Engineer: The target is a histidine kinase from Alphaproteobacteria, possibly just one domain of it: MPLILLADDDDILADLVRFRLESEGHRLIVASDGAQAVELAREHRPDLIILDSMMPILTGPEALRRIREDAETAGIPVVMLTSRKGEDDVVSALKLGANEYITKPFRPQELAARVESVLRQSGKGGNAA

The starting design is a 93-residue minibinder: SNNSPAAREVRRTMEKAMAAAREYWLKHDELAPEVVELLSAIKREIKKAIASGNDEKLRAFKELLKKLIVMMRKGGPFDEELWEEYERIARMN

Where do the two meet?

Analyst: Every structure and outcome here is computed, and none has been tested experimentally. Binder helices 1 and 2 cover a hydrophobic patch that includes target I12, L16 and F19 on one helix, with P105, F106 and P108 nearby. Around it lie the target's charged D10, D11, D15, R20 and R107. Each variant is compared with the template, meaning the best design so far, beginning with the starting sequence.

Engineer: Binder L39, in helix 2, rests against target I12. Would L39V be considered an affinity-maturing change?

Analyst: No, it erodes predicted affinity severely. No reliable binding pose emerges, so there are no new contacts to read. Valine is shorter and less suited to a helix, and it may fail to reach I12.

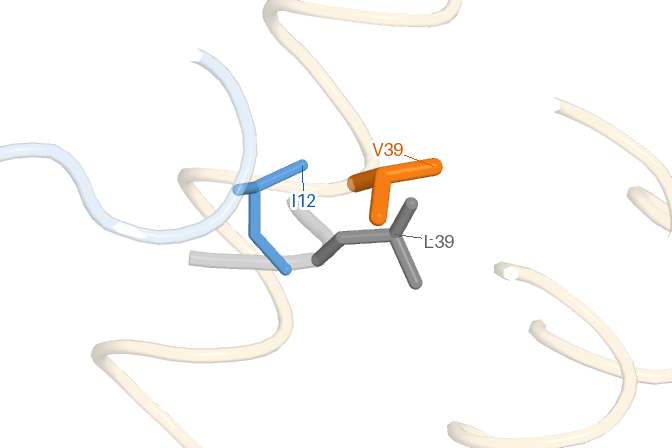
The L39V substitution beside target I12, with the old side chain gray, the new one orange and the target's residues blue. Only one of the repeated predictions is pictured each time, with dashes for its possible hydrogen bonds; some don't hold up in repeat predictions, and the text doesn't count them.

Engineer: Binder W25, in helix 1, touches target L16, V17, F106 and P108. Would W25F hurt the binder's grip?

Analyst: No, binding is expected to hold steady, and the template keeps tryptophan. Phenylalanine meets target L16, R20 and P108, which suggests that a single aromatic ring fills enough of this space.

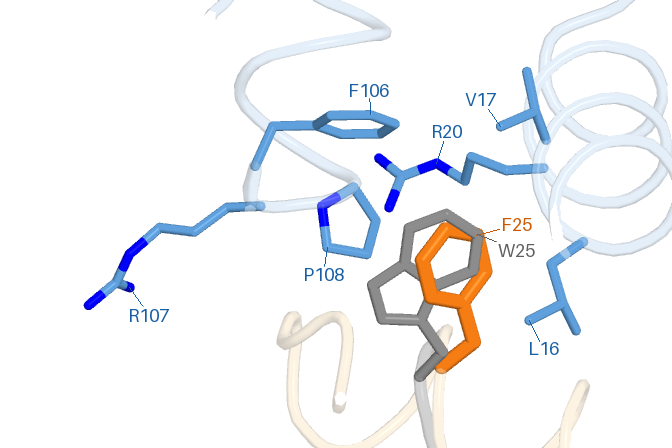
W25F among target L16, V17, R20, F106, R107 and P108.

Engineer: Binder M14, in helix 1, only grazes target I12. How does M14R alter the interaction?

Analyst: The predicted interaction is diminished, and the binder cannot be placed with confidence. So light a contact hardly explains the loss, though a charge may be unwelcome beside the hydrophobic I12.

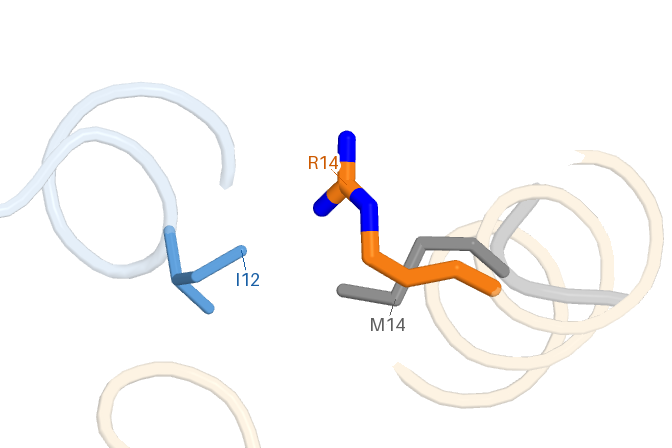
M14R near target I12.

Engineer: Binder R22, in helix 1, forms a salt bridge with target D15 and lies against L16 and F19. What happens to binding with R22N?

Analyst: Modelled binding deteriorates sharply, leaving no dependable pose. Arginine offers both a positive tip for the aspartate and a long stem for the nonpolar neighbors. Short, neutral asparagine probably replaces neither.

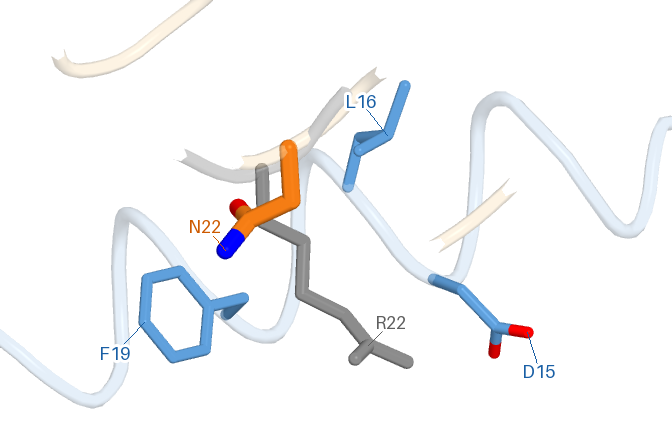
R22N with target D15, L16 and F19.

Engineer: Binder M18, in helix 1, nestles against target I12, D15 and L16. Is M18N beneficial, detrimental or neutral?

Analyst: Strongly detrimental in the prediction, with the bound arrangement left uncertain. Flexible methionine can mold itself to a hydrophobic surface, whereas asparagine would likely cover less of it and bury a polar amide.

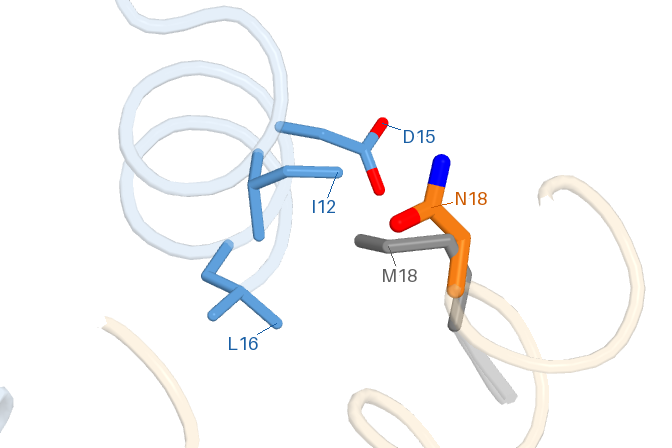
M18N with target I12, D15 and L16.

Engineer: Binder K43, in helix 2, contacts target D11 and forms a salt bridge with it. Would K43N mature affinity?

Analyst: Yes, predicted affinity improves, and this variant becomes the template. N43 settles against target I12, while binder K47 takes over the bridge to D11. Binder W25 loses its contact with target V17, and binder D29 its hydrogen bond to the target's Q109 backbone. A compact residue at 43, with the charge supplied from one helical turn away, seems to outweigh those losses.

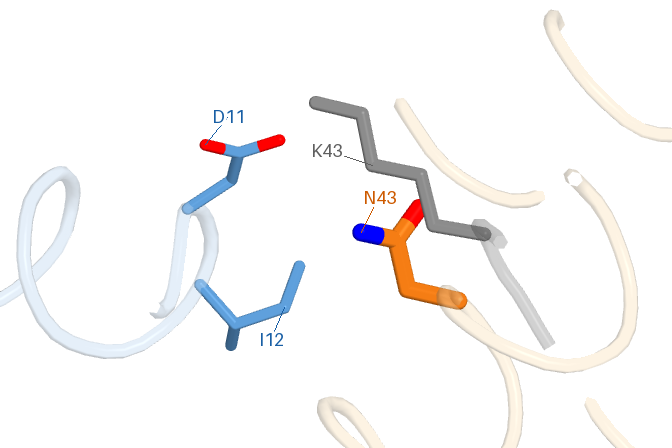
K43N beside target D11 and I12.

Engineer: Binder N43 now leans on target I12. Would N43Y loosen the binder's hold?

Analyst: Yes, it is predicted to weaken binding, so asparagine stays. Tyrosine touches both D11 and I12 on the target, but its ring may be too bulky to fit comfortably. Reaching more residues need not mean a better fit.

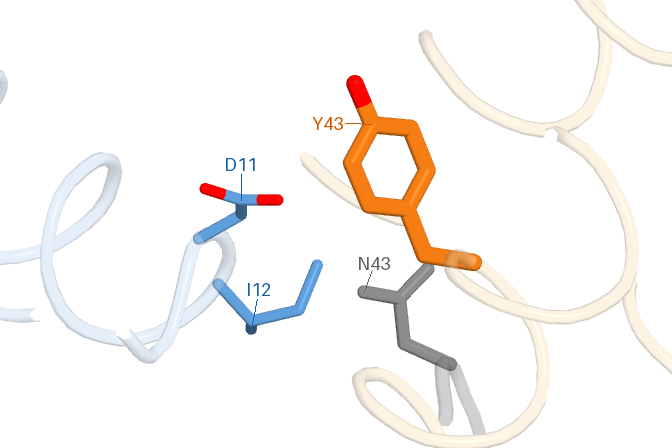
N43Y beside target D11 and I12.

Engineer: Binder S40, in helix 2, makes a hydrogen bond to D10 in a target loop. What does S40Y do to the interaction?

Analyst: The computed interaction is diminished. Tyrosine lies against D10 without making the hydrogen bond, and the large ring plausibly crowds the loop.

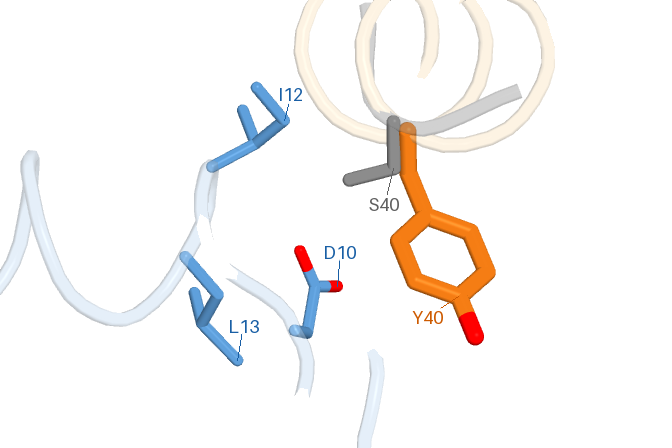
S40Y with target D10, I12 and L13.

Engineer: Binder L39 still rests on target I12. What happens when the binder carries L39F?

Analyst: Predicted binding stays about level, and the template retains leucine. Phenylalanine keeps the I12 contact. Taken with the valine variant, this suggests the position needs hydrophobic reach more than one exact shape.

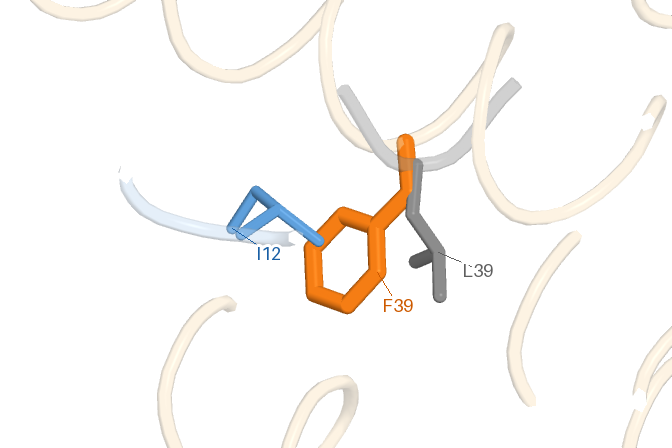
L39F next to target I12.

Engineer: Binder V36, in helix 2, touches target L16 in the current template. Which label fits V36S: beneficial, detrimental or neutral?

Analyst: Beneficial, by a large predicted margin, and it joins K43N in the template. Serine itself only brushes target I12, L13 and L16. Elsewhere, binder W25 regains target V17, binder D29 recovers its hydrogen bond to the target's Q109 backbone, and binder A32 meets target P108. The smaller side chain probably lets its neighbors seat more closely.

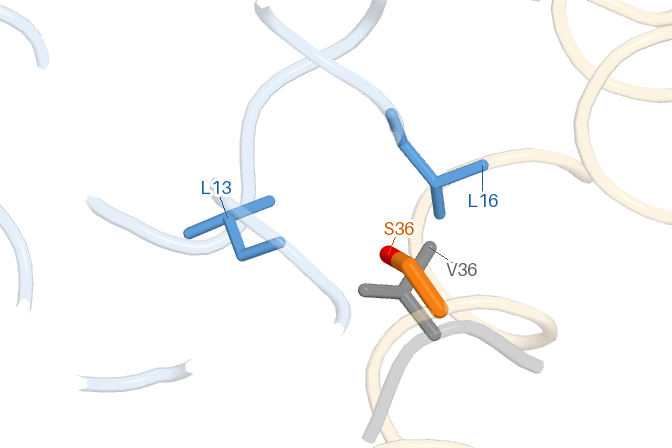
V36S near target L13 and L16.

Engineer: In this template, binder N43 remains against target I12. Would restoring lysine with N43K count as affinity maturation?

Analyst: No, modelled affinity falls steeply. K43 touches target D11 and I12 and forms a salt bridge with D11, while binder E30 gains contact with target R107. However, binder K47 loses its own bridge to D11. Both directions of this swap suggest that the aspartate is better served from position 47.

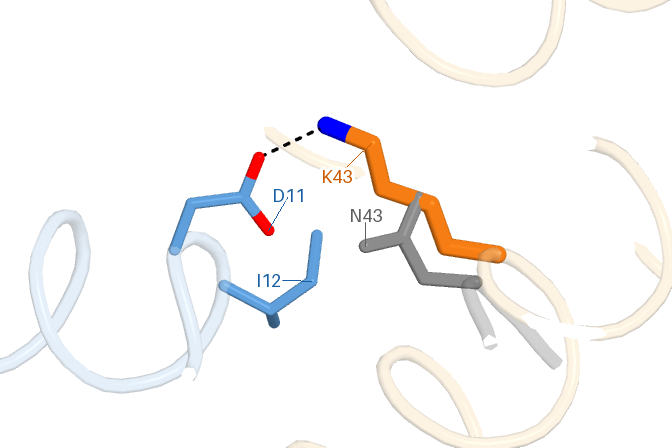
N43K beside target D11 and I12.

Engineer: Binder W25 now spans target L13, L16, V17, R20, F106 and P108. Would W25V hurt the grip?

Analyst: Yes, binding is expected to weaken. Valine just skims target L16, and binder P33 and E37 lose contact with target F106 and P105, respectively. A new salt bridge between binder D29 and target R20 does not make up the difference. Valine likely leaves a gap that either aromatic residue can fill.

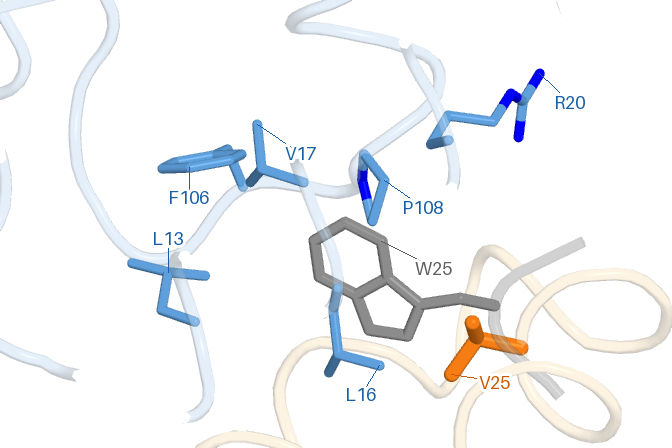
W25V among target L13, L16, V17, R20, F106 and P108.

Engineer: Binder D29, in helix 2, touches target R107 and Q109 and hydrogen-bonds to the Q109 backbone. How does D29N change the interaction?

Analyst: The predicted interaction is greatly diminished. Asparagine gives up those contacts and hydrogen-bonds to target R20 instead. Since the two side chains are similar in size, the carboxylate probably matters, as it can accept a backbone hydrogen bond while complementing the positive R107.

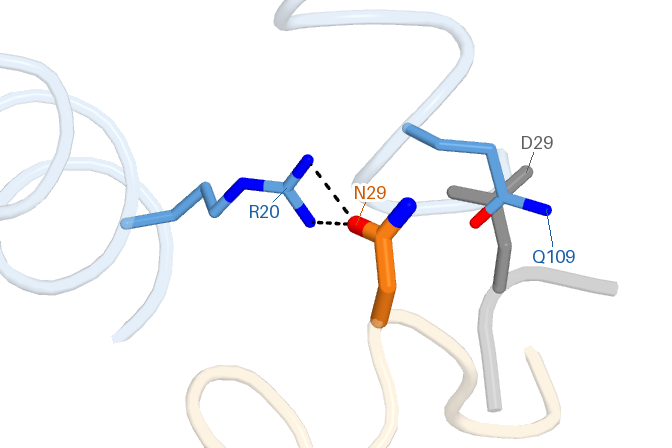
D29N with target R20 and Q109, the old binder superimposed on the new pose.

Engineer: Binder A19, in helix 1, has no consistent contact with the target. What becomes of binding with A19R?

Analyst: It stays roughly level in the prediction, so the substitution is not carried forward. Arginine finds no lasting partner on the target either, presumably because this position lies outside the interface.

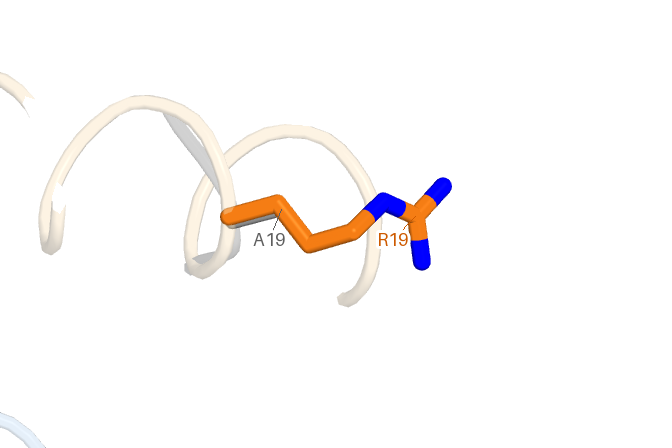
A19R, with no target residue near enough to be drawn.

Engineer: Binder D29 still sits against target R107 and Q109, bonded to the latter's backbone. Would you call D29P beneficial, detrimental or neutral?

Analyst: Detrimental, and heavily so for predicted binding. Proline touches Q109 but has neither the hydrogen bond nor the R107 contact. As with asparagine, loss of the carboxylate is a likely cause, and proline may also constrain the binder's backbone.

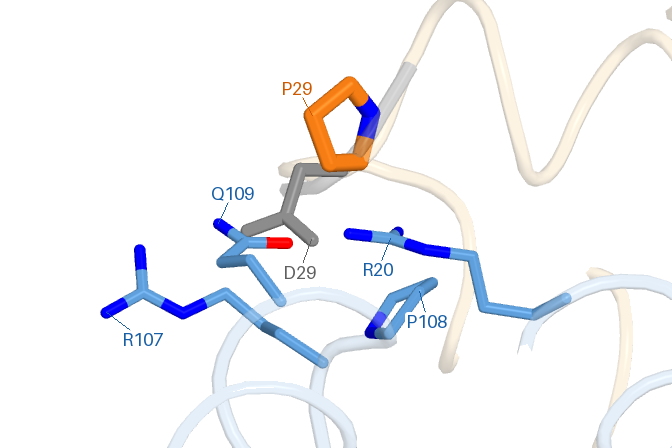
D29P with target R20, R107, P108 and Q109.

Engineer: Binder S40 retains its hydrogen bond to target D10. Would S40V be an affinity-maturing change?

Analyst: No, computed affinity stays about flat, and serine remains. Valine trades the hydrogen bond for packing against target D10 and I12. Set beside the tyrosine variant, this suggests that modest size matters more here than the bond.

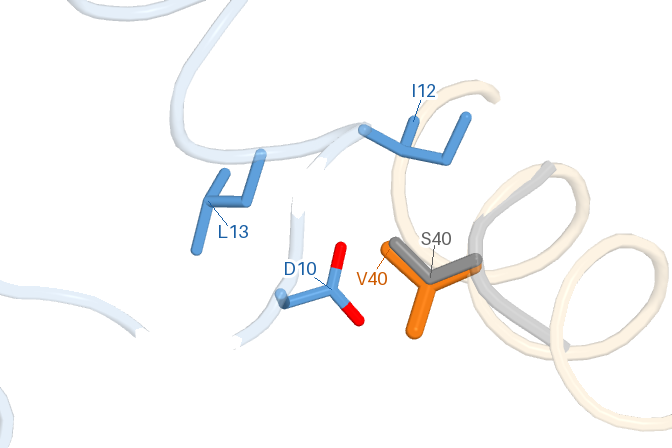
S40V with target D10, I12 and L13.

Engineer: Which design ranks best overall?

Analyst: The one carrying V36S and K43N, which has a confidently modelled interface and ranks far above the start in the predictions: SNNSPAAREVRRTMEKAMAAAREYWLKHDELAPEVSELLSAINREIKKAIASGNDEKLRAFKELLKKLIVMMRKGGPFDEELWEEYERIARMN

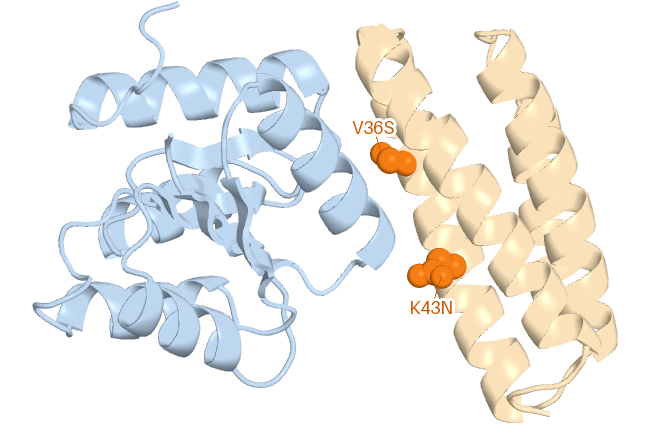
The whole final complex, with the target pale blue, the binder pale orange and the side chains that differ from the start as orange spheres.

Engineer: What does this target want from a binder?

Analyst: The predictions favor hydrophobic cover of the central patch, with well-placed charges around it. On helix 1, that means methionine at binder 18 against target I12 and L16, arginine at 22 for target D15 and F19, and an aromatic ring at 25 between target L16 and P108.

On helix 2, they favor aspartate at binder 29 for the target's Q109 backbone, a small serine at 36, and leucine or phenylalanine at 39 to reach target I12. Serine or valine suits binder 40, and asparagine at 43 leaves binder K47 to pair with target D11.

They argue against shortening binder 18 or 22 to asparagine, shrinking 25 or 39 to valine, removing the carboxylate at 29, and placing arginine at 14, lysine at 43, or tyrosine at 40 or 43.